HpxZ is a protein of oxalurate catabolism.

Target sequence: MGRRPAGPVREHPVPEGAPREARAVSAPEIDIPEVRAEVEAAFAAYETALVTNDVAALDGFFLDRPTTLRYGAGENLYGYAEIAAFRAARSPAGLARSLERTVVTTYGRDFAVASTLFRRAGAPGKVGRQMQTWVRMPEGWRVAAAHVSVIDDPG

The site considered here centres on an alanine-rich helix running from Tyr80 to Ala89, flanked by a strand (Asn76 to Tyr78) and a loop (Asp64 to Pro66). A 65-residue minibinder faces it with its first and third helices.

Starting binder sequence: SDEEEFMKQVGLVLAIARKYKALNDLEGAIRELKKQMKKNKNPYFQKAAKIVIEILKRKIKRQAQ

This is the structural model for those sequences.
Amino acid sequence: MGRRPAGPVREHPVPEGAPREARAVSAPEIDIPEVRAEVEAAFAAYETALVTNDVAALDGFFLDRPTTLRYGAGENLYGYAEIAAFRAARSPAGLARSLERTVVTTYGRDFAVASTLFRRAGAPGKVGRQMQTWVRMPEGWRVAAAHVSVIDDPG
Amino acid sequence: SDEEEFMKQVGLVLAIARKYKALNDLEGAIRELKKQMKKNKNPYFQKAAKIVIEILKRKIKRQAQ
């Protein structure tokens, strides 16, 4: 009877079930040039609409679905209707801003993230951060999720 | 403050919209918003309510087509 010295024996039942192979998923092509150019153009048009307070254009960039989300610096908005209502009621004062470190990344042909830092003259010492998820819809590129926050400038 | 008033008034509109969304009753939301607009003349309330009503009417029209 051959016996090997072994470390502590642990008697835990192995979970039932056949192991499943992870389904092979090819990585989406990142930053296809013509796709990134499309999203960059949409992002630029969004920025123009924002700083000119073109409410109709801004609403048109948001995906008209109940799943669309926007977390603002002071509000949490669930669904397109809430986002549109909030924008329509907001005063246009103080909308001008400068952008820094803008990054657009595309994944395949139908998904993108657009992110930027921003500053406003009316809020010295603060830096804003905006991150947007963009999806391609039959009607064009649309924002499906957006987050805006403001922090003290870390320098 | 004006910002507190803005958030309060828009919040009232959103509460109505959320209630009727849970009931899946687009026309009920419109009726209630119109009713509240007759009582509440605050400019923030008026602007937000008008937009929600317009969006809901467009949804109803699309569903009828």
């Amino acid at each position: 009877m051959g016996r090997r010295p072994a470390g502590p024996v642990r008697e835990h039942p192995v979970p039932e079930g056949a192991p499943r192979e992870a389904r092979a998923v090819s990585a989406p092509e990142i930053d296809i040039p013509e796709v990134r150019a499309e999203v960059e153009a949409a992002f630029a048009a969004y920025e123009t609409a924002l700083v000119t307070n073109d409410v109709a254009a801004l609403d048109g960039f948001f995906l008209d679905r109940p799943t669309t989300l926007r977390y603002g610096a002071g509000e949490n908005l669930y669904g397109y209707a809430e986002i549109a209502a909030f924008r329509a009621a907001r005063s246009p004062a103080g909308l001008a801003r400068s952008l820094e470190r803008t990054v657009v990344t595309t994944y395949g042909r139908d998904f993108a993230v657009a992110s930027t830092l921003f500053r406003r003259a009316g809020a010295p010492g603060k830096v804003g951060r905006q991150m947007q998820t963009w999806v391609r819809m039959p009607e064009g590129w649309r924002v499906a999720a957006a987050h805006v926050s403001v922090i003290d400038d870390p320098g | 403050s004006d910002e507190e008033e803005f958030m309060k008034q828009v919040g009232l509109v959103l509460a109505i919209a959320r209630k009727y969304k849970a009931l899946n009753d687009l026309e009920g939301a419109i009726r209630e918003l119109k009713k509240q607009m007759k009582k509440n003349k605050n400019p923030y309330f008026q602007k937000a309510a008008k937009i929600v009503i317009e969006i809901l009417k467009r949804k109803i029209k699309r569903q009828a087509q």

All structures and binding effects described here are computed, not measured. Each design adds mutations to the best binder so far, called the reference, and is compared with it.

## Design 1: Lys21→Phe

Lys21→Phe lowers the predicted affinity for the target. Lys21, in the binder's first helix, only grazes the target's Pro66 and Tyr78. An aromatic ring might seem suited to such neighbours, but the variant cannot be placed reliably on the target, and the contacts leave the loss unexplained.

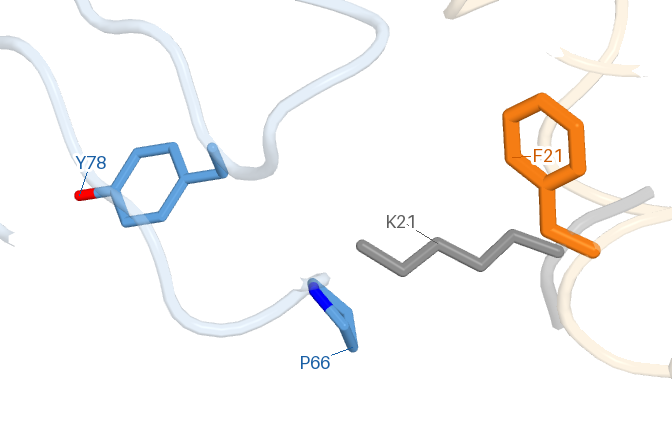
Lys21→Phe overlaid on the reference pose, with the old side chain in gray, the new one in orange, and target residues Pro66 and Tyr78 in blue. Throughout, dashed lines are the polar contacts of just the one model drawn; the text goes by what most predictions agree on, which may be fewer bonds.

## Design 2: Ala48→Tyr

The Ala48→Tyr variant is predicted to lose affinity. Ala48, in the binder's third helix, rests against the target's Ala85, whereas tyrosine gives no dependable binding arrangement. Two facing alanines let helices approach closely, probably leaving too little room for a ring.

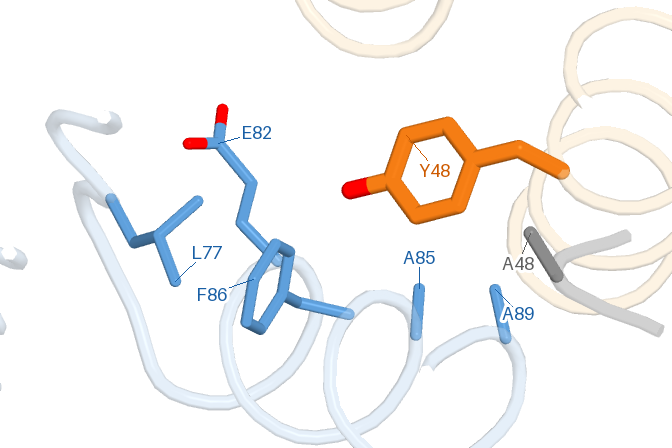
Ala48→Tyr, with target residues Leu77, Glu82, Ala85, Phe86 and Ala89.

## Design 3: Glu3→Asp and Lys47→Trp

As long as Glu3→Asp and Lys47→Trp are both included, the binder is expected to underperform the reference. Its Glu3 originally forms a salt bridge with the target's Arg90, and its Lys47 lies against the target's Ala89. The variant's placement is uncertain, and either the shorter acid or the bulky indole could be responsible.

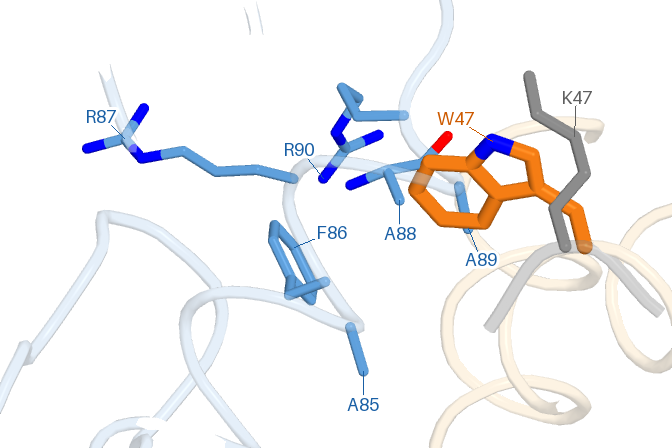
Lys47→Trp overlaid on the reference pose, with target residues Ala85 to Arg90.

## Design 4: Arg18→Glu

The Arg18→Glu variant is set aside, as its modelled binding is weaker. Arg18, in the binder's first helix, pairs with the target's Glu82. Reversing the charge presumably turns attraction into repulsion, and no well-defined complex emerges.

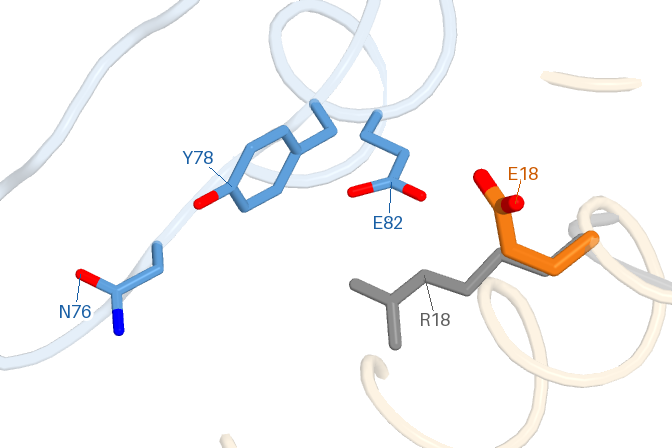
Arg18→Glu overlaid on the reference pose, with target residues Asn76, Tyr78 and Glu82.

## Design 5: Ile51→Ala

If Ile51→Ala is made, the binder is predicted to bind far better. Isoleucine at this third-helix position presses on the target's Ala84, Ala85 and Ala88, while alanine only brushes them. The larger side chain may have held the helices apart, so that less contact here permits a better fit overall. This design becomes the reference.

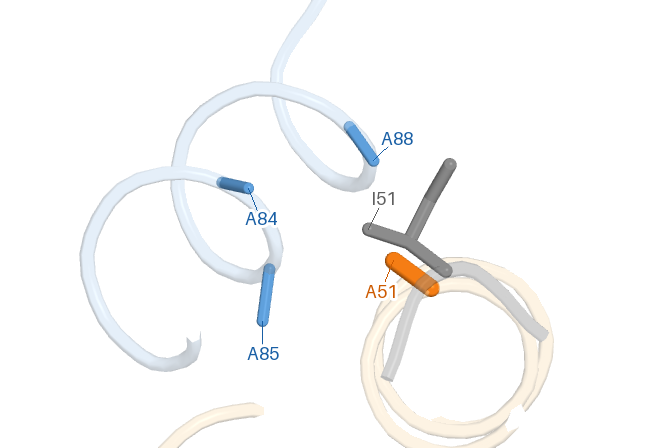
Ile51→Ala, with target residues Ala84, Ala85 and Ala88.

## Design 6: Met7→Trp

With Met7→Trp applied, computed binding is greatly reduced. The binder's Met7 fits against the target's Glu75 and Phe86, but the tryptophan variant finds no convincing placement. A large, rigid ring probably cannot adapt to the space that a flexible methionine occupies.

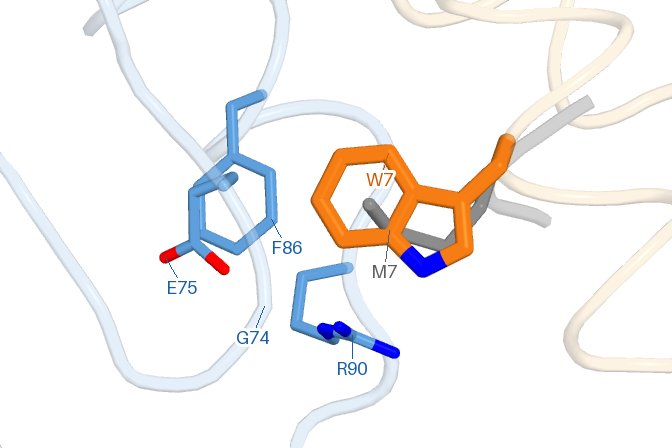
Met7→Trp, with target residues Gly74, Glu75, Phe86 and Arg90.

## Design 7: Phe6→Glu and Arg58→His

Phe6→Glu and Arg58→His together sharply worsen predicted affinity. In the reference, the binder's Phe6 lies against the target's Phe86, Ala89 and Arg90, and its Arg58 forms a salt bridge with the target's Asp64. The variant has no reliable bound structure. Placing a charge on a largely nonpolar patch and removing an ion pair could both be costly, but their effects cannot be separated.

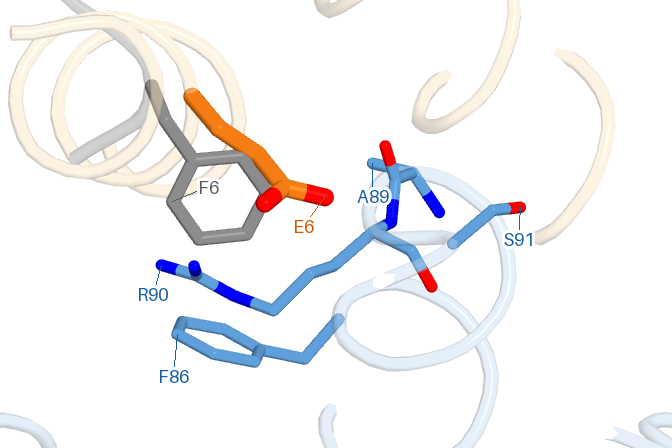
Phe6→Glu overlaid on the reference pose, with target residues Phe86, Ala89, Arg90 and Ser91.

## Design 8: Phe6→Leu and Met7→Ile

The variant with Phe6→Leu and Met7→Ile keeps about the same predicted affinity. Leucine retains the contacts with the target's Phe86, Ala89 and Arg90, suggesting that position 6 need not be aromatic. Isoleucine meets the target's Gly74 instead of Glu75 and Phe86, and the binder's Glu3 comes near the like charge of the target's Glu75. Neither mutation is carried forward.

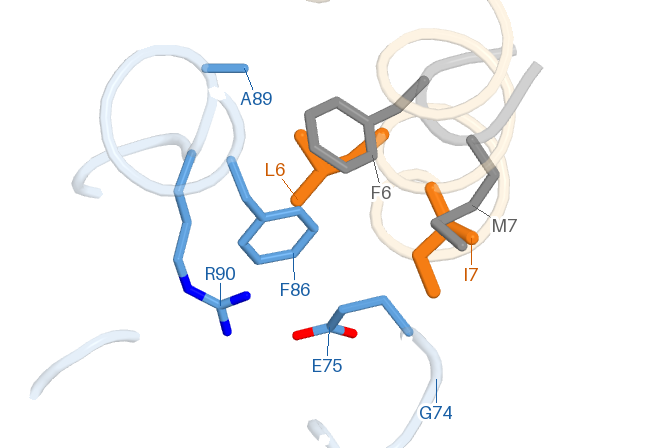
Phe6→Leu and Met7→Ile, with target residues Gly74, Glu75, Phe86, Ala89 and Arg90.

## Design 9: Glu3→Arg

When it carries Glu3→Arg, the binder is expected to fall short of the reference. The salt bridge to the target's Arg90 gives way to marginal contact with its Gly74 and Glu75. The loss may reflect the missing ion pair, the new positive charge near that arginine, or both.

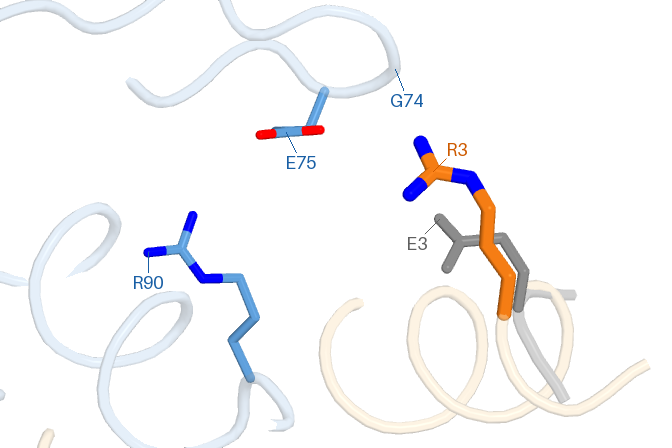
Glu3→Arg, with target residues Gly74, Glu75 and Arg90.

## Design 10: Ile55→Val

The Ile55→Val variant is kept as the new reference, with stronger predicted binding. Both side chains reach from the third helix to the target's Tyr80 and Ala81, so the contacts alone do not explain the gain. Valine is one carbon smaller and may let the helix settle closer.

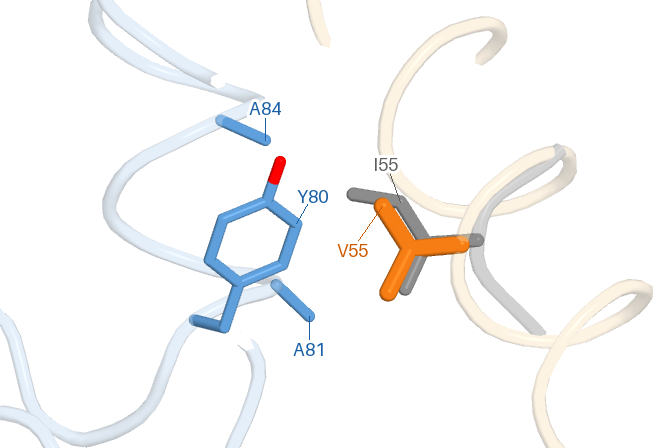
Ile55→Val, with target residues Tyr80, Ala81 and Ala84.

## Design 11: Phe6→Met and Leu56→Phe

If Phe6→Met and Leu56→Phe are made, the binder is expected to bind better. Methionine keeps the packing against the target's Phe86 and Ala89, though not Arg90. Phenylalanine reaches the target's Ala81 from a position where leucine had no stable contact.

Elsewhere, the binder's Tyr44, Lys47 and Ala51 gain contacts with the target's Ala89, Ala88 and Ala84, respectively, while its Glu3 and Val10 lose theirs with the target's Arg90 and Phe86. This suggests that the interface shifts toward the third helix. Both mutations are carried forward, and the gain belongs to the pair.

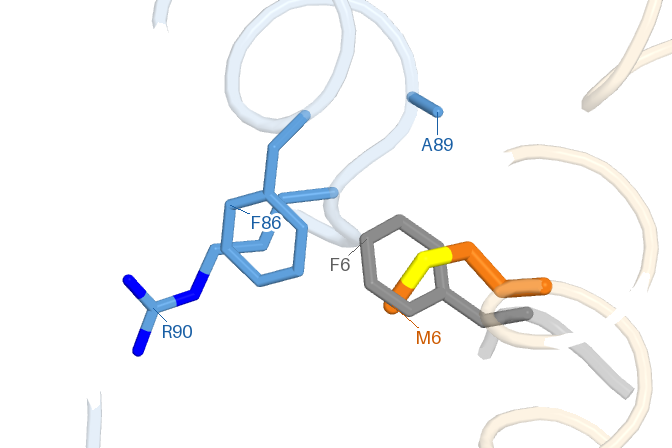
Phe6→Met, with target residues Phe86, Ala89 and Arg90.

## Design 12: Met7→Asn and Lys59→Trp

With Met7→Asn and Lys59→Trp applied, modelled binding is enhanced. Asparagine gives up methionine's packing on the target's Glu75 and Phe86, only skimming the latter. Where lysine scarcely reached the target's Pro66, tryptophan lies against Arg65 and Pro66 and forms a hydrogen bond with Asp64. An indole offers both a broad face and a donor, which plausibly suits this loop.

The binder's Val10 also returns to the target's Phe86, and its Arg62 gains a hydrogen bond to the target's backbone at Asp64. Both mutations enter the reference, their separate contributions unknown.

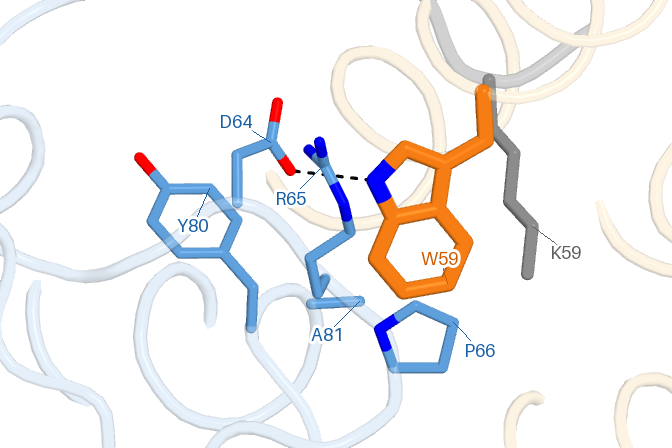
Lys59→Trp, with target residues Asp64, Arg65, Pro66, Tyr80 and Ala81.

## Design 13: Arg18→Met

Arg18→Met worsens the computed affinity. Arginine makes both packing and ionic contacts with the target's Glu82 and donates a hydrogen bond to the target's backbone at Asn76. Methionine holds no lasting contact. Together with the glutamate variant, this suggests that the position depends on arginine's positively charged, hydrogen-bonding tip.

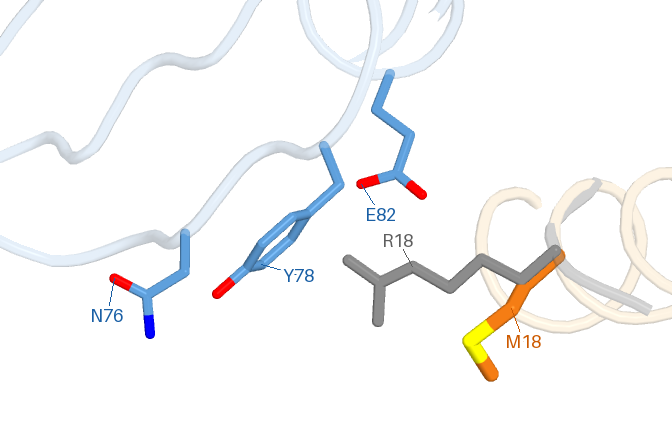
Arg18→Met, with target residues Asn76, Tyr78 and Glu82.

## Design 14: Arg62→Leu

The Arg62→Leu variant roughly retains its predicted affinity. The binder's Arg62 forms a salt bridge and a backbone hydrogen bond with the target's Asp64, but also sits near the target's positive Arg65. Leucine engages neither residue, so lost attraction and relieved repulsion may cancel. The reference is unchanged.

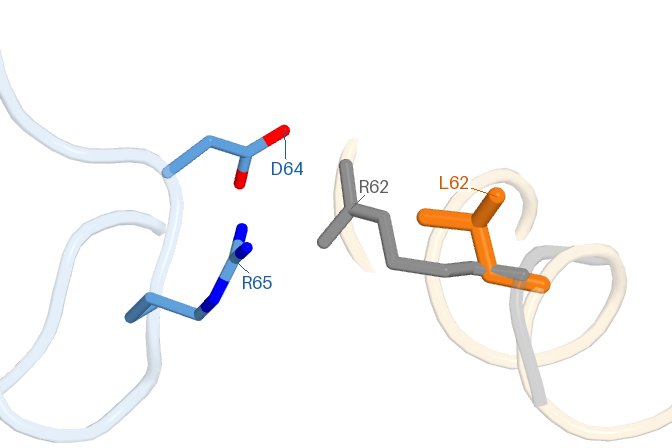
Arg62→Leu, with target residues Asp64 and Arg65.

## Design 15: Phe56→Ile

As long as Phe56→Ile is included, the binder is predicted to trail the reference by a wide margin. Phenylalanine rests on the target's Ala81, which the shorter, branched isoleucine apparently cannot reach. Leucine also lacked a stable contact here, pointing to a role for the ring's reach.

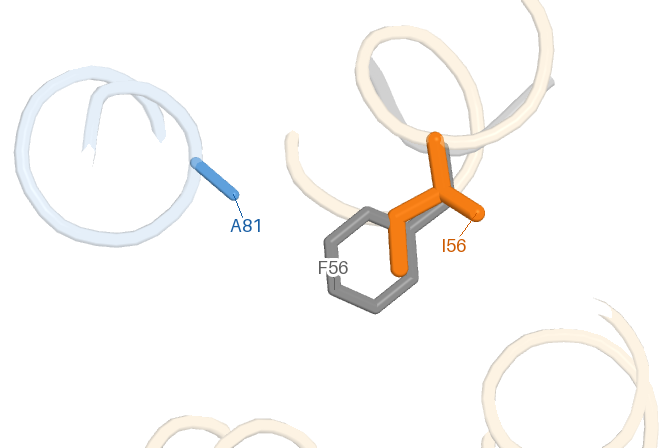
Phe56→Ile, with target residue Ala81.

## Design 16: Tyr44→Asn

The Tyr44→Asn variant brings no clear gain or loss in modelled binding and is not retained. Tyrosine's packing on the target's Ala89 dwindles to a light touch, while the binder's Trp59 gains contact with the target's Tyr80. Either these changes offset each other or the tyrosine contributes little.

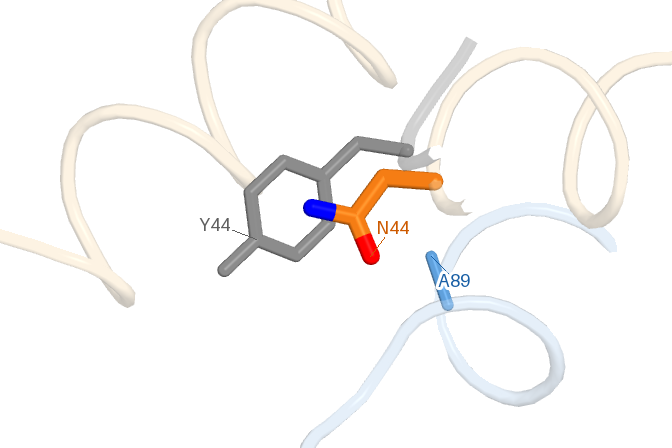
Tyr44→Asn, with target residue Ala89.

## Design 17: Ala48→Leu

If Ala48→Leu is made, the binder is expected to bind far worse. Leucine touches the target's Ala89 as well as Ala85, and the binder's Glu3 and Arg62 gain contacts with the target's Arg90 and Arg65. However, the binder's Met6, Lys47 and Ala51 lose their packing on the target's Phe86, Ala89 and Ala84, respectively. The added bulk seems to wedge the central interface open.

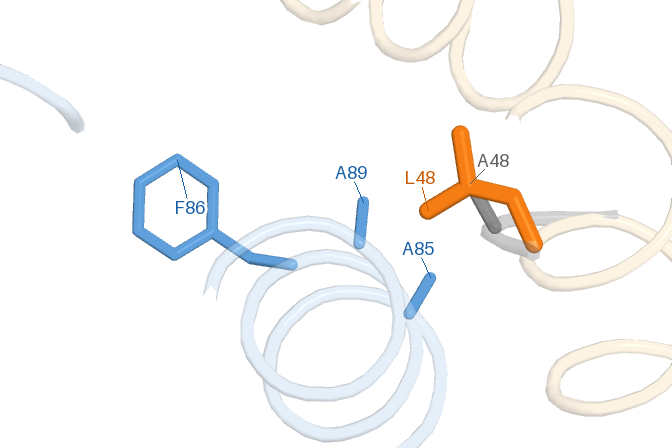
Ala48→Leu, with target residues Ala85, Phe86 and Ala89.

## Design 18: Ala48→Met and Arg62→His

With Ala48→Met and Arg62→His applied, predicted binding is strongly reduced. Methionine also spans the target's Ala85 and Ala89, and the binder's Lys47 and Ala51 again lose their hold on the target's Ala89 and Ala84. Histidine keeps none of arginine's contacts with the target loop. Since leucine was tolerated at position 62, crowding at position 48 is the likelier cause, although this design does not isolate it.

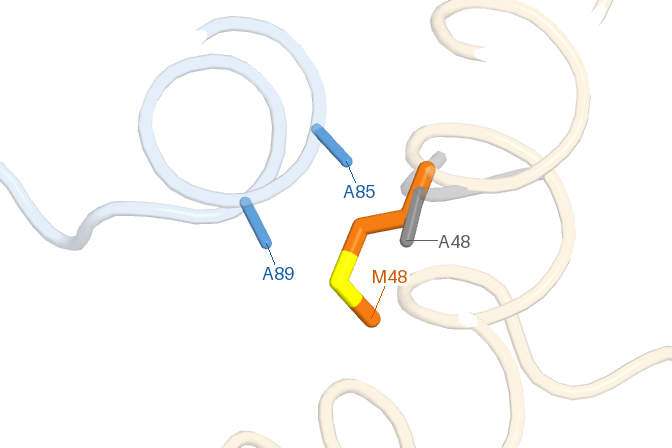
Ala48→Met, with target residues Ala85 and Ala89.

## The preferred interface

Design 12 is the best of the series and is predicted to bind far better than the starting binder, with a confidently modelled interface. It carries Phe6→Met, Met7→Asn, Ile51→Ala, Ile55→Val, Leu56→Phe and Lys59→Trp.

Final binder sequence: SDEEEMNKQVGLVLAIARKYKALNDLEGAIRELKKQMKKNKNPYFQKAAKAVIEVFKRWIKRQAQ

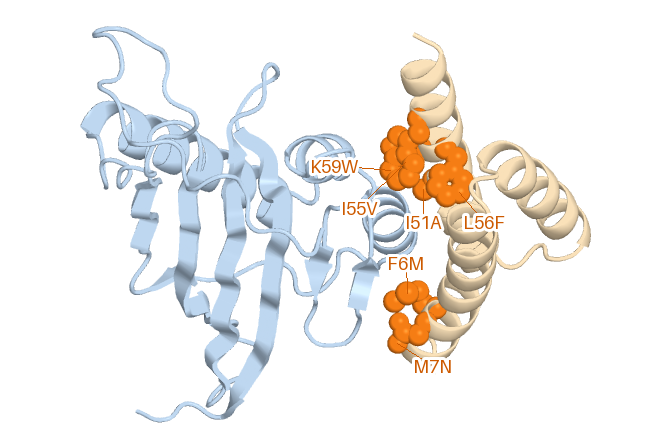
The final complex, with the target in pale blue, the binder in pale orange, and side chains that differ from the start as orange spheres.

The predictions favor small side chains where the binder's third helix meets the target's alanine-rich helix: alanine at 48 and 51, and valine at 55. Larger residues serve around this core, with phenylalanine at 56 reaching the target's Ala81 and, on the evidence of paired mutations, arginine at 58 and tryptophan at 59 engaging the target loop at Asp64. On the binder's first helix, they favor nonpolar residues at 6 and 10 against the target's Phe86, and arginine at 18, which joins Leu14 in contacting the target's Glu82.

Binder positions 44 and 62 appear more tolerant. The changes to avoid, by these predictions, are added bulk at 48, isoleucine at 51 or 56, tryptophan at 7, phenylalanine at 21, arginine at 3, and loss of the arginine at 18.